Scientist: What is the target, and where does the binder sit?

Colleague: It is a Bet v I/major latex protein domain-containing protein from Papaver, possibly just one domain of it. The site covers the face of a helix, with a strand and loops nearby.

Scientist: Here is the target sequence: MAQIQKLEVVHEAKCCPDKLYRMLTRDASQLSKYIPNLVESVEITATREGEVCLGTGFVWKFMPVGGPTMISKEKITAVDNKNRSITYTVMEGDFMGDFNSFNFNLDITPKSGTTDGTSLVKWSVEYEKSNEDVAEPVGILKSIELMTTEMNLHLLKQA

The starting design is a minibinder of 64 residues: MSRFRNGGRLYIVIEVPKDDDELFAEELEEALREAKEESPSAKLLAKSEFSDKTHRYAVLTFEI

This is the structural model for those sequences.
Amino acid sequence: MAQIQKLEVVHEAKCCPDKLYRMLTRDASQLSKYIPNLVESVEITATREGEVCLGTGFVWKFMPVGGPTMISKEKITAVDNKNRSITYTVMEGDFMGDFNSFNFNLDITPKSGTTDGTSLVKWSVEYEKSNEDVAEPVGILKSIELMTTEMNLHLLKQA
Amino acid sequence: MSRFRNGGRLYIVIEVPKDDDELFAEELEEALREAKEESPSAKLLAKSEFSDKTHRYAVLTFEI
């Protein structure tokens, strides 16, 4: 069996968990409007009644800070919209040069013990490197954190 | 420690060995000083942390 590795980060956000989840899933095509410095475009296909579902396609074009634009074509391979949990599996694009498999997992929950609208945004990446010399995808996690931060700041301005 | 500037934002990334809490605290203090040196009006908007097998990271986002 190939070696699957995982990195994760939890981001505490002062925003409703449903708003955060919607912006990262069904409404993600709007990110290029709200945070154009980090997201060039997100194309979404094969939704069902306006919601993401198993097999929904995503094409992300994003710009890591300090790096060239990256393209990732992904499909949803696990989803529970009621509990704000979703997995994007990379099918094609820049990740496939260095990785045999790459998954993004998102889970958004209310922070327990508070009533102030604080959410915990958990991102994790699960991946198999194509060889031992491939760097850990820390740069990707940094880029996800920057995107999550800017998205949250944008949503707070609208509240 | 590394830093990036984009669209009125300053991002500072801290990277230290995973079990070195003292160095992590020192790097956080230094990041705050560097942000003020970059812009005296710098305001911390967000901080998040993550780690891999060997290192602990923080990402600080400032308005400048």

How are its variants judged?

Colleague: Structures and outcomes alike come from computation, not measurement. Each variant is made from the best design so far, the reference, and compared with it.

Scientist: What does V59W do, on the binder's fourth strand?

Colleague: It is predicted to be harmful. V59 only grazes the target's L146, and with tryptophan the binder cannot be placed reliably. There may be too little room for so large a ring.

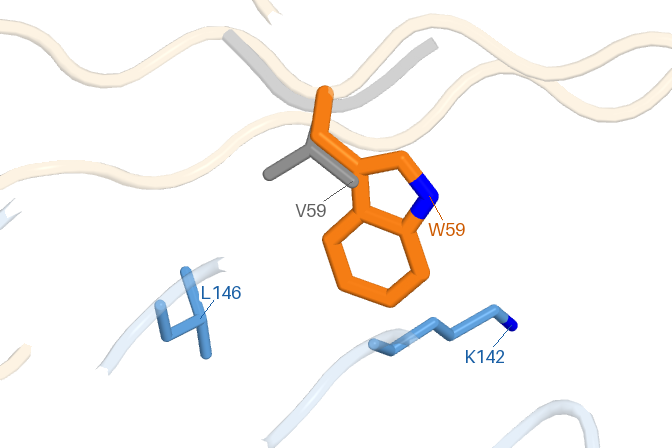
V59W laid onto the reference pose near target K142 and L146, with the old side chain gray, the new one orange and target residues blue. These views use one predicted model apiece and draw its polar contacts as dashes; the description keeps to bonds found in a majority of the models.

Scientist: What about F4Y and V13I, on the first and second strands?

Colleague: Together they score far above the reference, and both are kept. F4 rests on the target's V65, whereas Y4 lies against L146. I13 keeps valine's contact with target K142 and also reaches V65. Elsewhere, the binder's N6 gains a hydrogen bond to the target's Y34 backbone and a contact with I35, while binder D52 leaves target L7. The slightly larger side chains may fit better between helix and loop, but neither mutation can be credited alone.

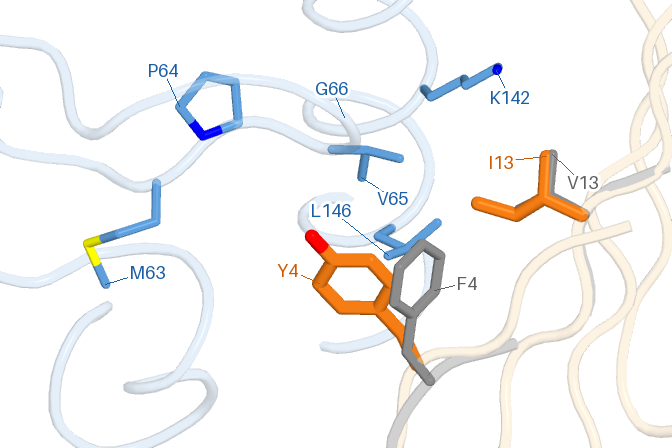
F4Y and V13I near target M63, P64, V65, G66, K142 and L146, with the old binder laid onto the new pose.

Scientist: And F50Y, on the third strand?

Colleague: That is expected to reduce affinity sharply. F50 nestles among the target's V9, V138, L141 and K142, and the tyrosine variant has no dependable pose. These mostly nonpolar surroundings probably cannot repay the cost of stripping water from a hydroxyl.

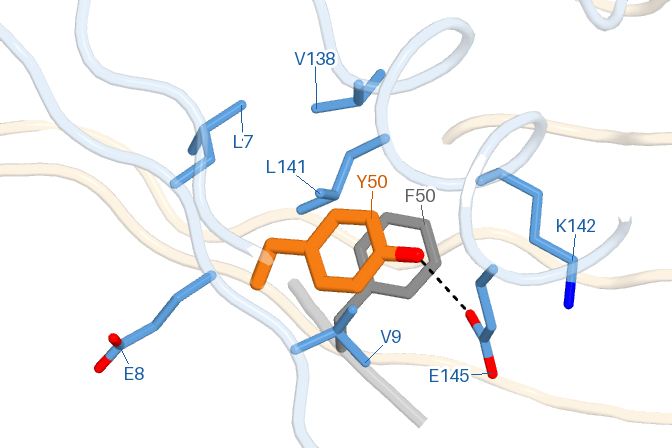
F50Y among target V9, V138, L141 and K142.

Scientist: How do L45Y and Y57M fare, on the third and fourth strands?

Colleague: The pair is predicted to be very harmful. In the reference, L45 meets target L153, and Y57 covers target V138 and K142. The variant's placement is uncertain. Crowding at one position or loss of a broad ring at the other could be responsible.

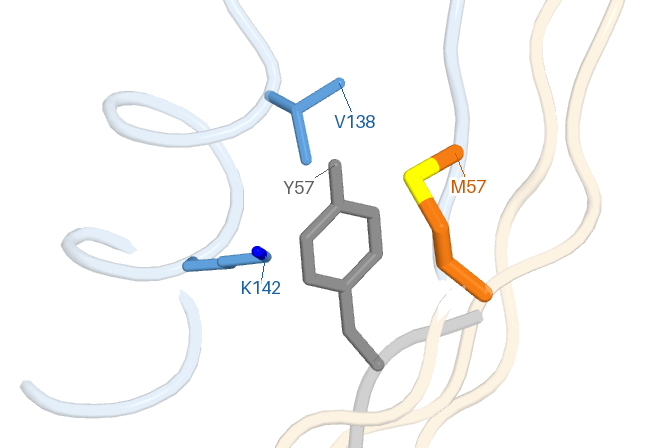
Y57M beside target V138 and K142.

Scientist: What happens with R9E, on the second strand?

Colleague: Binding is predicted to weaken greatly. R9 forms a salt bridge with the target's E150 and lies against L153, while glutamate yields no convincing complex. Repulsion between the new negative charge and E150 is a likely reason.

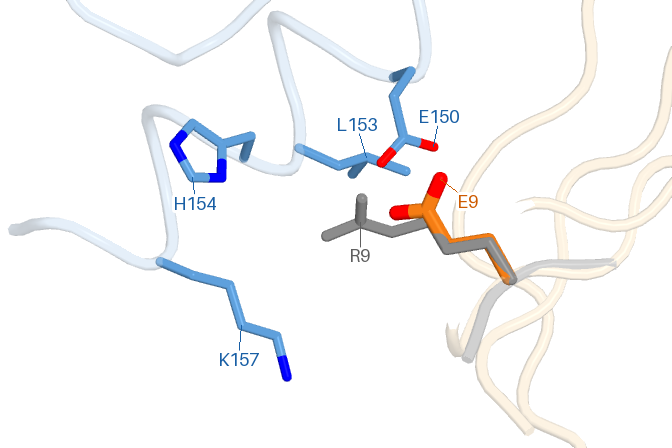
R9E laid onto the reference pose near target E150, L153 and K157.

Scientist: And S48H, on the third strand?

Colleague: It scores below the reference. Serine touches the target's E145 and hydrogen-bonds to it. Histidine still touches E145, but leans on target H11 and makes its hydrogen bond there. The bond to the carboxylate may be worth more, or the ring may fit less comfortably.

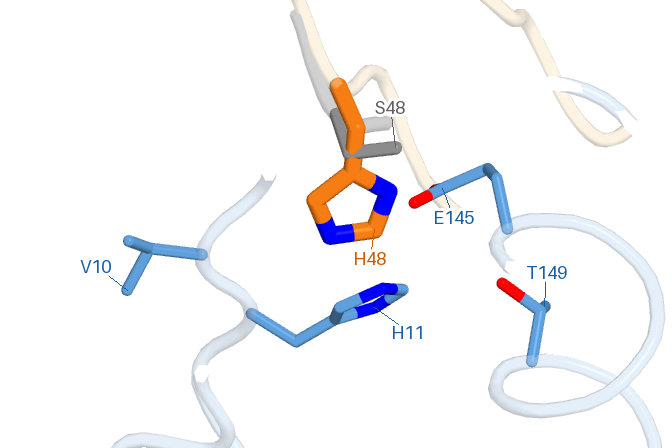
S48H near target V10, H11, E145 and T149.

Scientist: What of R9L with I13E, both on the second strand?

Colleague: They are expected to reduce affinity considerably. Leucine cannot form arginine's salt bridge to target E150, and glutamate puts a charge where I13 meets target V65 and K142. No trustworthy pose emerges, and this variant alone cannot separate the two effects.

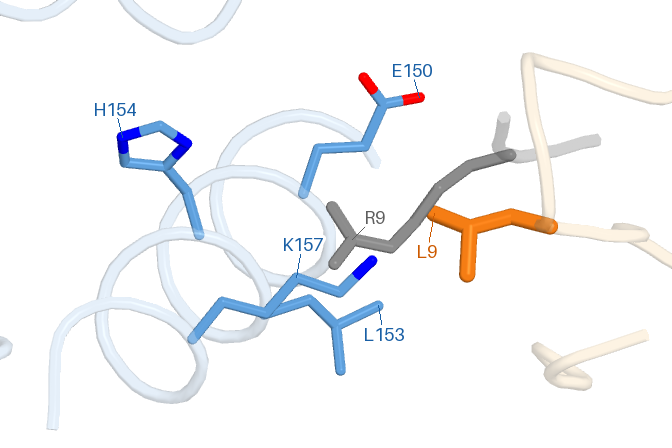
R9L near target E150, L153, H154 and K157.

Scientist: Suppose Y4R is combined with F50Y?

Colleague: That variant scores far below the reference. It swaps the ring lying on target L146 for a charged chain and again adds a hydroxyl near target V9 and L141, leaving the binding mode unresolved. F50Y is already predicted to be very harmful by itself, so this says little about Y4R.

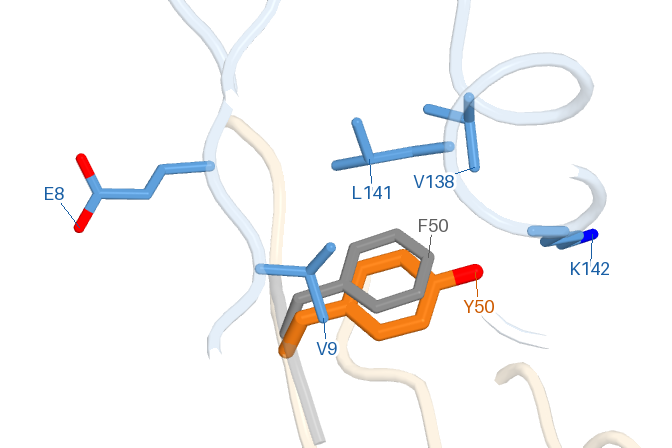
F50Y laid onto the reference pose near target V9, V138, L141 and K142.

Scientist: What does F50L do?

Colleague: It is predicted to weaken binding severely. With leucine replacing the ring amid target V9, V138, L141 and K142, the binder has no reliable placement. Being hydrophobic seems insufficient here, and phenylalanine's size and flat shape probably matter too.

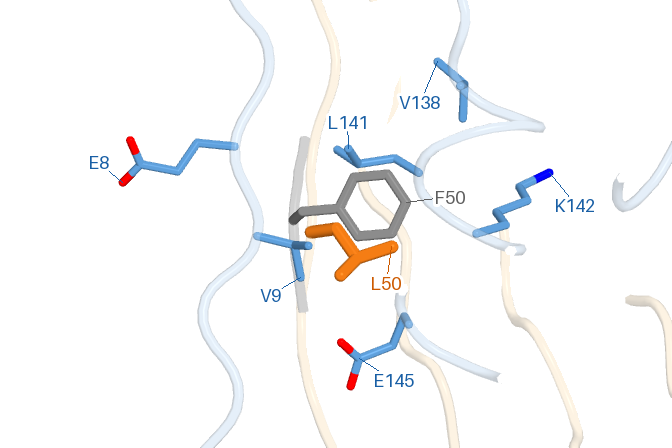
F50L laid onto the reference pose near target V9, V138, L141 and K142.

Scientist: How about A46K, on the third strand?

Colleague: This mutation is predicted to be highly harmful. Alanine just brushes the target's T149, and the lysine variant gives no clear pose. As at binder position 59, a light contact may not mean there is space to fill.

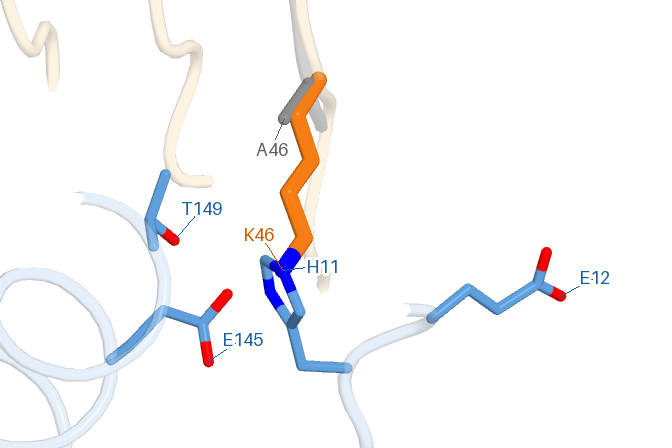
A46K laid onto the reference pose near target H11, E12, E145 and T149.

Scientist: And Y11W, on the second strand?

Colleague: It is expected to reduce affinity. Y11 lies on target L146 and T149 and hydrogen-bonds to E150. Tryptophan keeps that bond and the L146 contact, loses T149, and presses on N37, L38 and E150. The binder's first strand changes partners too: Y4 trades target L146 for G66, and N6 trades target Y34 and I35 for N37. The larger ring may win its contacts at its neighbours' expense.

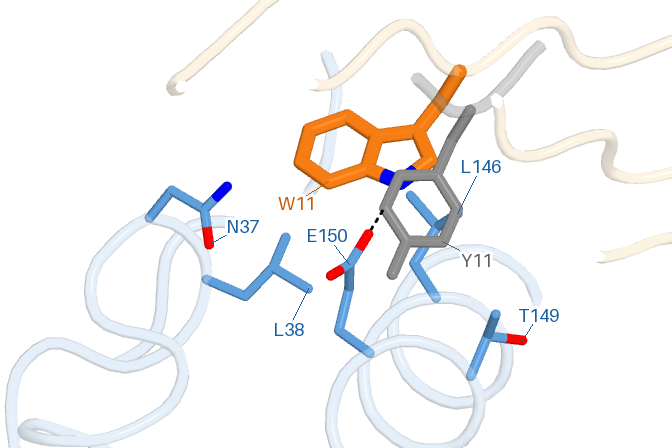
Y11W among target N37, L38, L146, T149 and E150.

Scientist: What about D52A, in a binder loop?

Colleague: It is predicted to be helpful, and this variant becomes the reference. Aspartate sits against the target's V138, whereas alanine only skims L7, E136 and V138. Removing a negative charge beside a hydrophobic residue and an acidic one plausibly relieves a penalty. Meanwhile, binder Y4 gains target L38, binder Y11 settles against E150, and binder I13 loses V65. The binder's N6 leaves target Y34 and I35 to hydrogen-bond with N37, so the benefit may not be purely local.

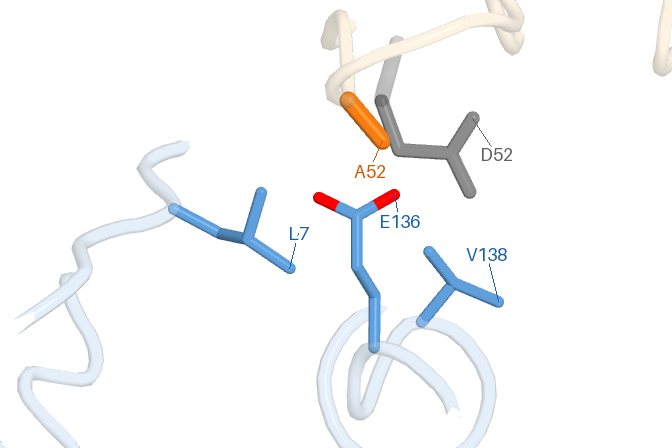
D52A near target L7, E136 and V138.

Scientist: How does Y11L compare?

Colleague: It scores far below the reference. Tyrosine now spans target L146, T149 and E150, and hydrogen-bonds to the last. Leucine is shorter and has no side-chain donor, which may explain why no credible pose appears.

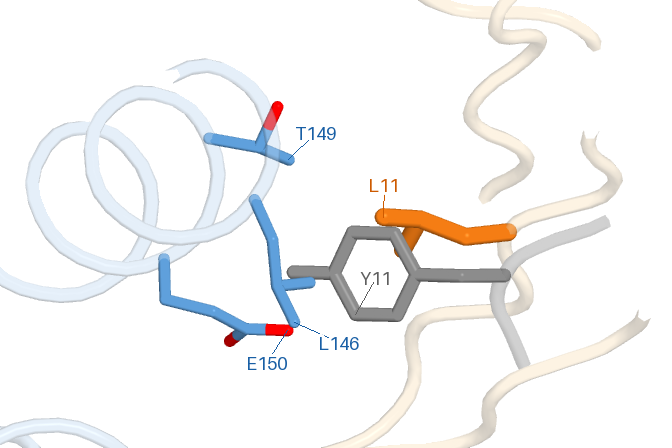
Y11L beside target L146, T149 and E150.

Scientist: And Y11N?

Colleague: Binding is predicted to weaken greatly, and the pose is again uncertain. Asparagine can donate a hydrogen bond, but probably lacks the reach to get to target E150 while covering L146 and T149. The position seems to need a ring and a donor together, at tyrosine's size.

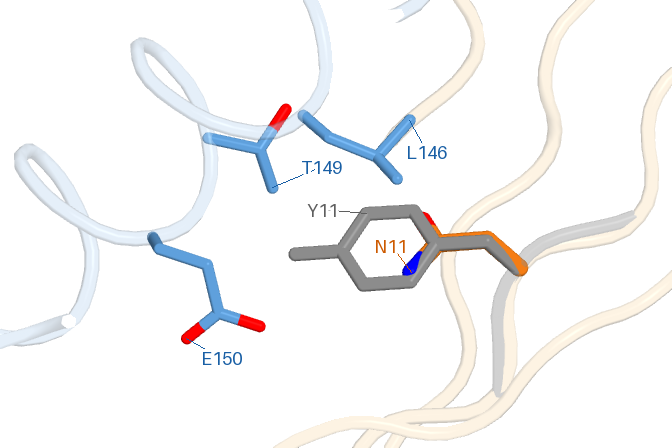
Y11N laid onto the reference pose near target L146, T149 and E150.

Scientist: What does R9L do on its own?

Colleague: It is predicted to be harmless, scoring about level with the reference, so R9 stays. Leucine gives up the salt bridge but lies against both target E150 and L153, while binder Y4 loses target L38 and binder Y11 loses T149. Nonpolar contact can apparently stand in for the charge pair. This casts suspicion on I13E in the earlier double mutation, although the reference has changed since.

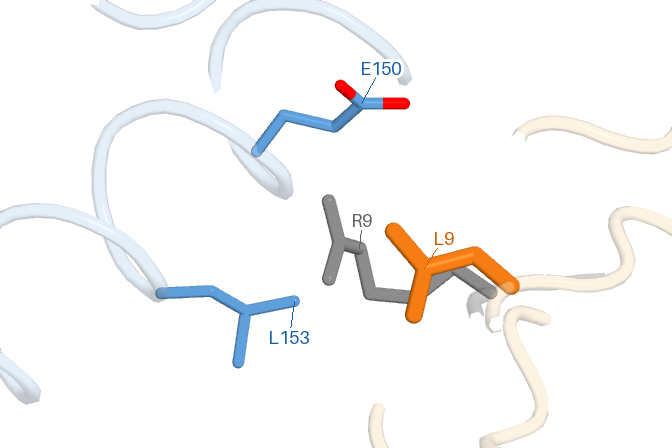
R9L beside target E150 and L153.

Scientist: And R9K?

Colleague: Lysine is expected to reduce affinity drastically. It retains the charge, yet no dependable pose replaces arginine's arrangement on target E150 and L153. Given that leucine is tolerated, the contacts do not explain this result.

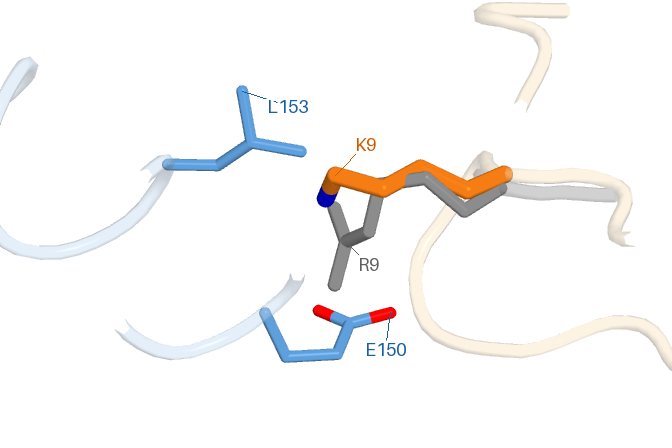
R9K beside target E150 and L153.

Scientist: What does F50L do now that A52 is present?

Colleague: It scores far below the reference. This time there is a pose to inspect: leucine holds on to target V9 and L141 but loses V138 and K142. That supports the idea that it fills too little of this patch.

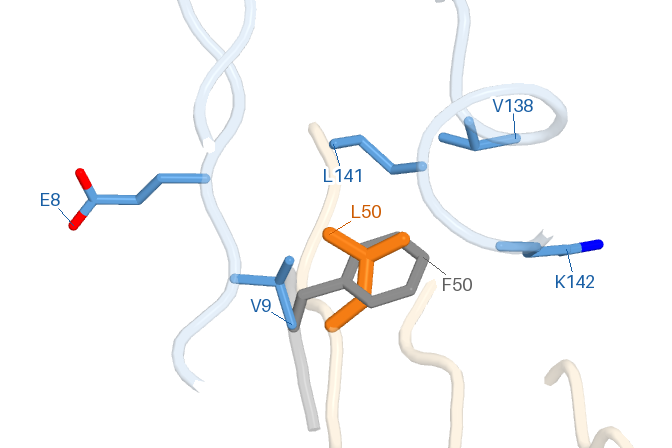
F50L among target V9, V138, L141 and K142.

Scientist: What about S48T?

Colleague: It is expected to enhance affinity, and it is carried forward. Like serine, threonine touches target E145 and hydrogen-bonds to it. The only other change is that binder F50 loses target K142, so the contacts do not account for the gain. Threonine's branched side chain favors strands and might hold the hydroxyl more steadily.

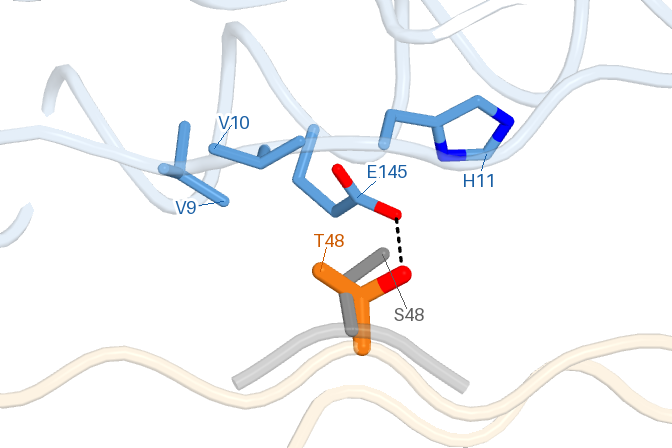
S48T near target V9, V10, H11 and E145.

Scientist: And N6Q, on the first strand?

Colleague: That is predicted to be very harmful. In the current reference, N6 touches target E150 and hydrogen-bonds to it. Glutamine bonds to the backbone of target N37 instead. Binder Y4 leaves target L38 and L146 for G66, binder R9 loses L153, and binder Y11 picks up V65 and a hydrogen bond to N37. One extra methylene appears to draw this edge of the binder from the helix toward the loops.

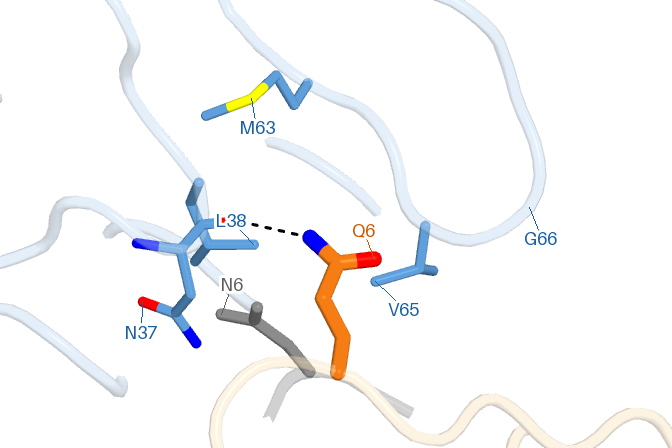
N6Q near target N37, L38, V65 and G66, with the old binder laid onto the new pose.

Scientist: Which design is best overall?

Colleague: The one carrying F4Y, V13I, S48T and D52A, which scores far above the start and has a confidently predicted interface. Its sequence is: MSRYRNGGRLYIIIEVPKDDDELFAEELEEALREAKEESPSAKLLAKTEFSAKTHRYAVLTFEI

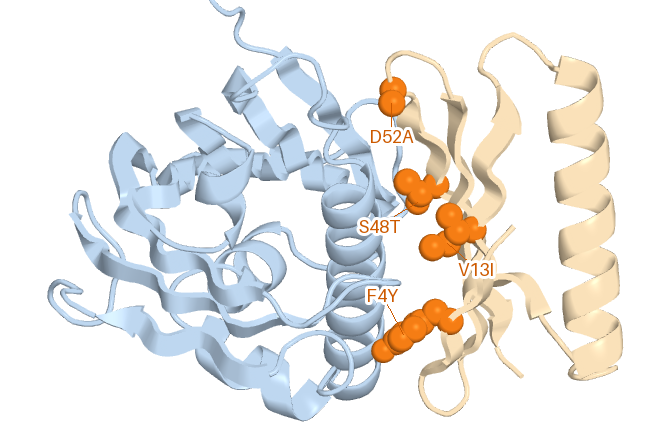
The final complex, with the target pale blue, the binder pale orange and the side chains that differ from the start as orange spheres.

Scientist: So what does this target want from a binder?

Colleague: The predictions favor strands that lay closely fitted side chains across its helix. Binder position 50 prefers phenylalanine against target V9 and L141. Position 11 prefers tyrosine, covering target L146 and T149 while bonding to E150. The target's glutamates suit compact donors too, with binder N6 at E150 and binder T48 at E145. At position 9, either arginine or leucine serves against target E150 and L153, and alanine is favored over aspartate at loop position 52.

The binder's Y4, on target L38 and L146, and its I13, on K142, are favored as a pair. Its L45, Y57, V59 and T61 extend the contact along the helix, and its K53 backbone bonds to target E136, though their separate contributions are unknown.

The predictions argue against tyrosine or leucine at 50, tryptophan, leucine or asparagine at 11, and glutamate or lysine at 9. They also disfavor the larger side chains tried at 6, 46 and 59, and histidine at 48. Even a conservative mutation can be costly in these models, so exact size and shape seem to matter as much as chemical class.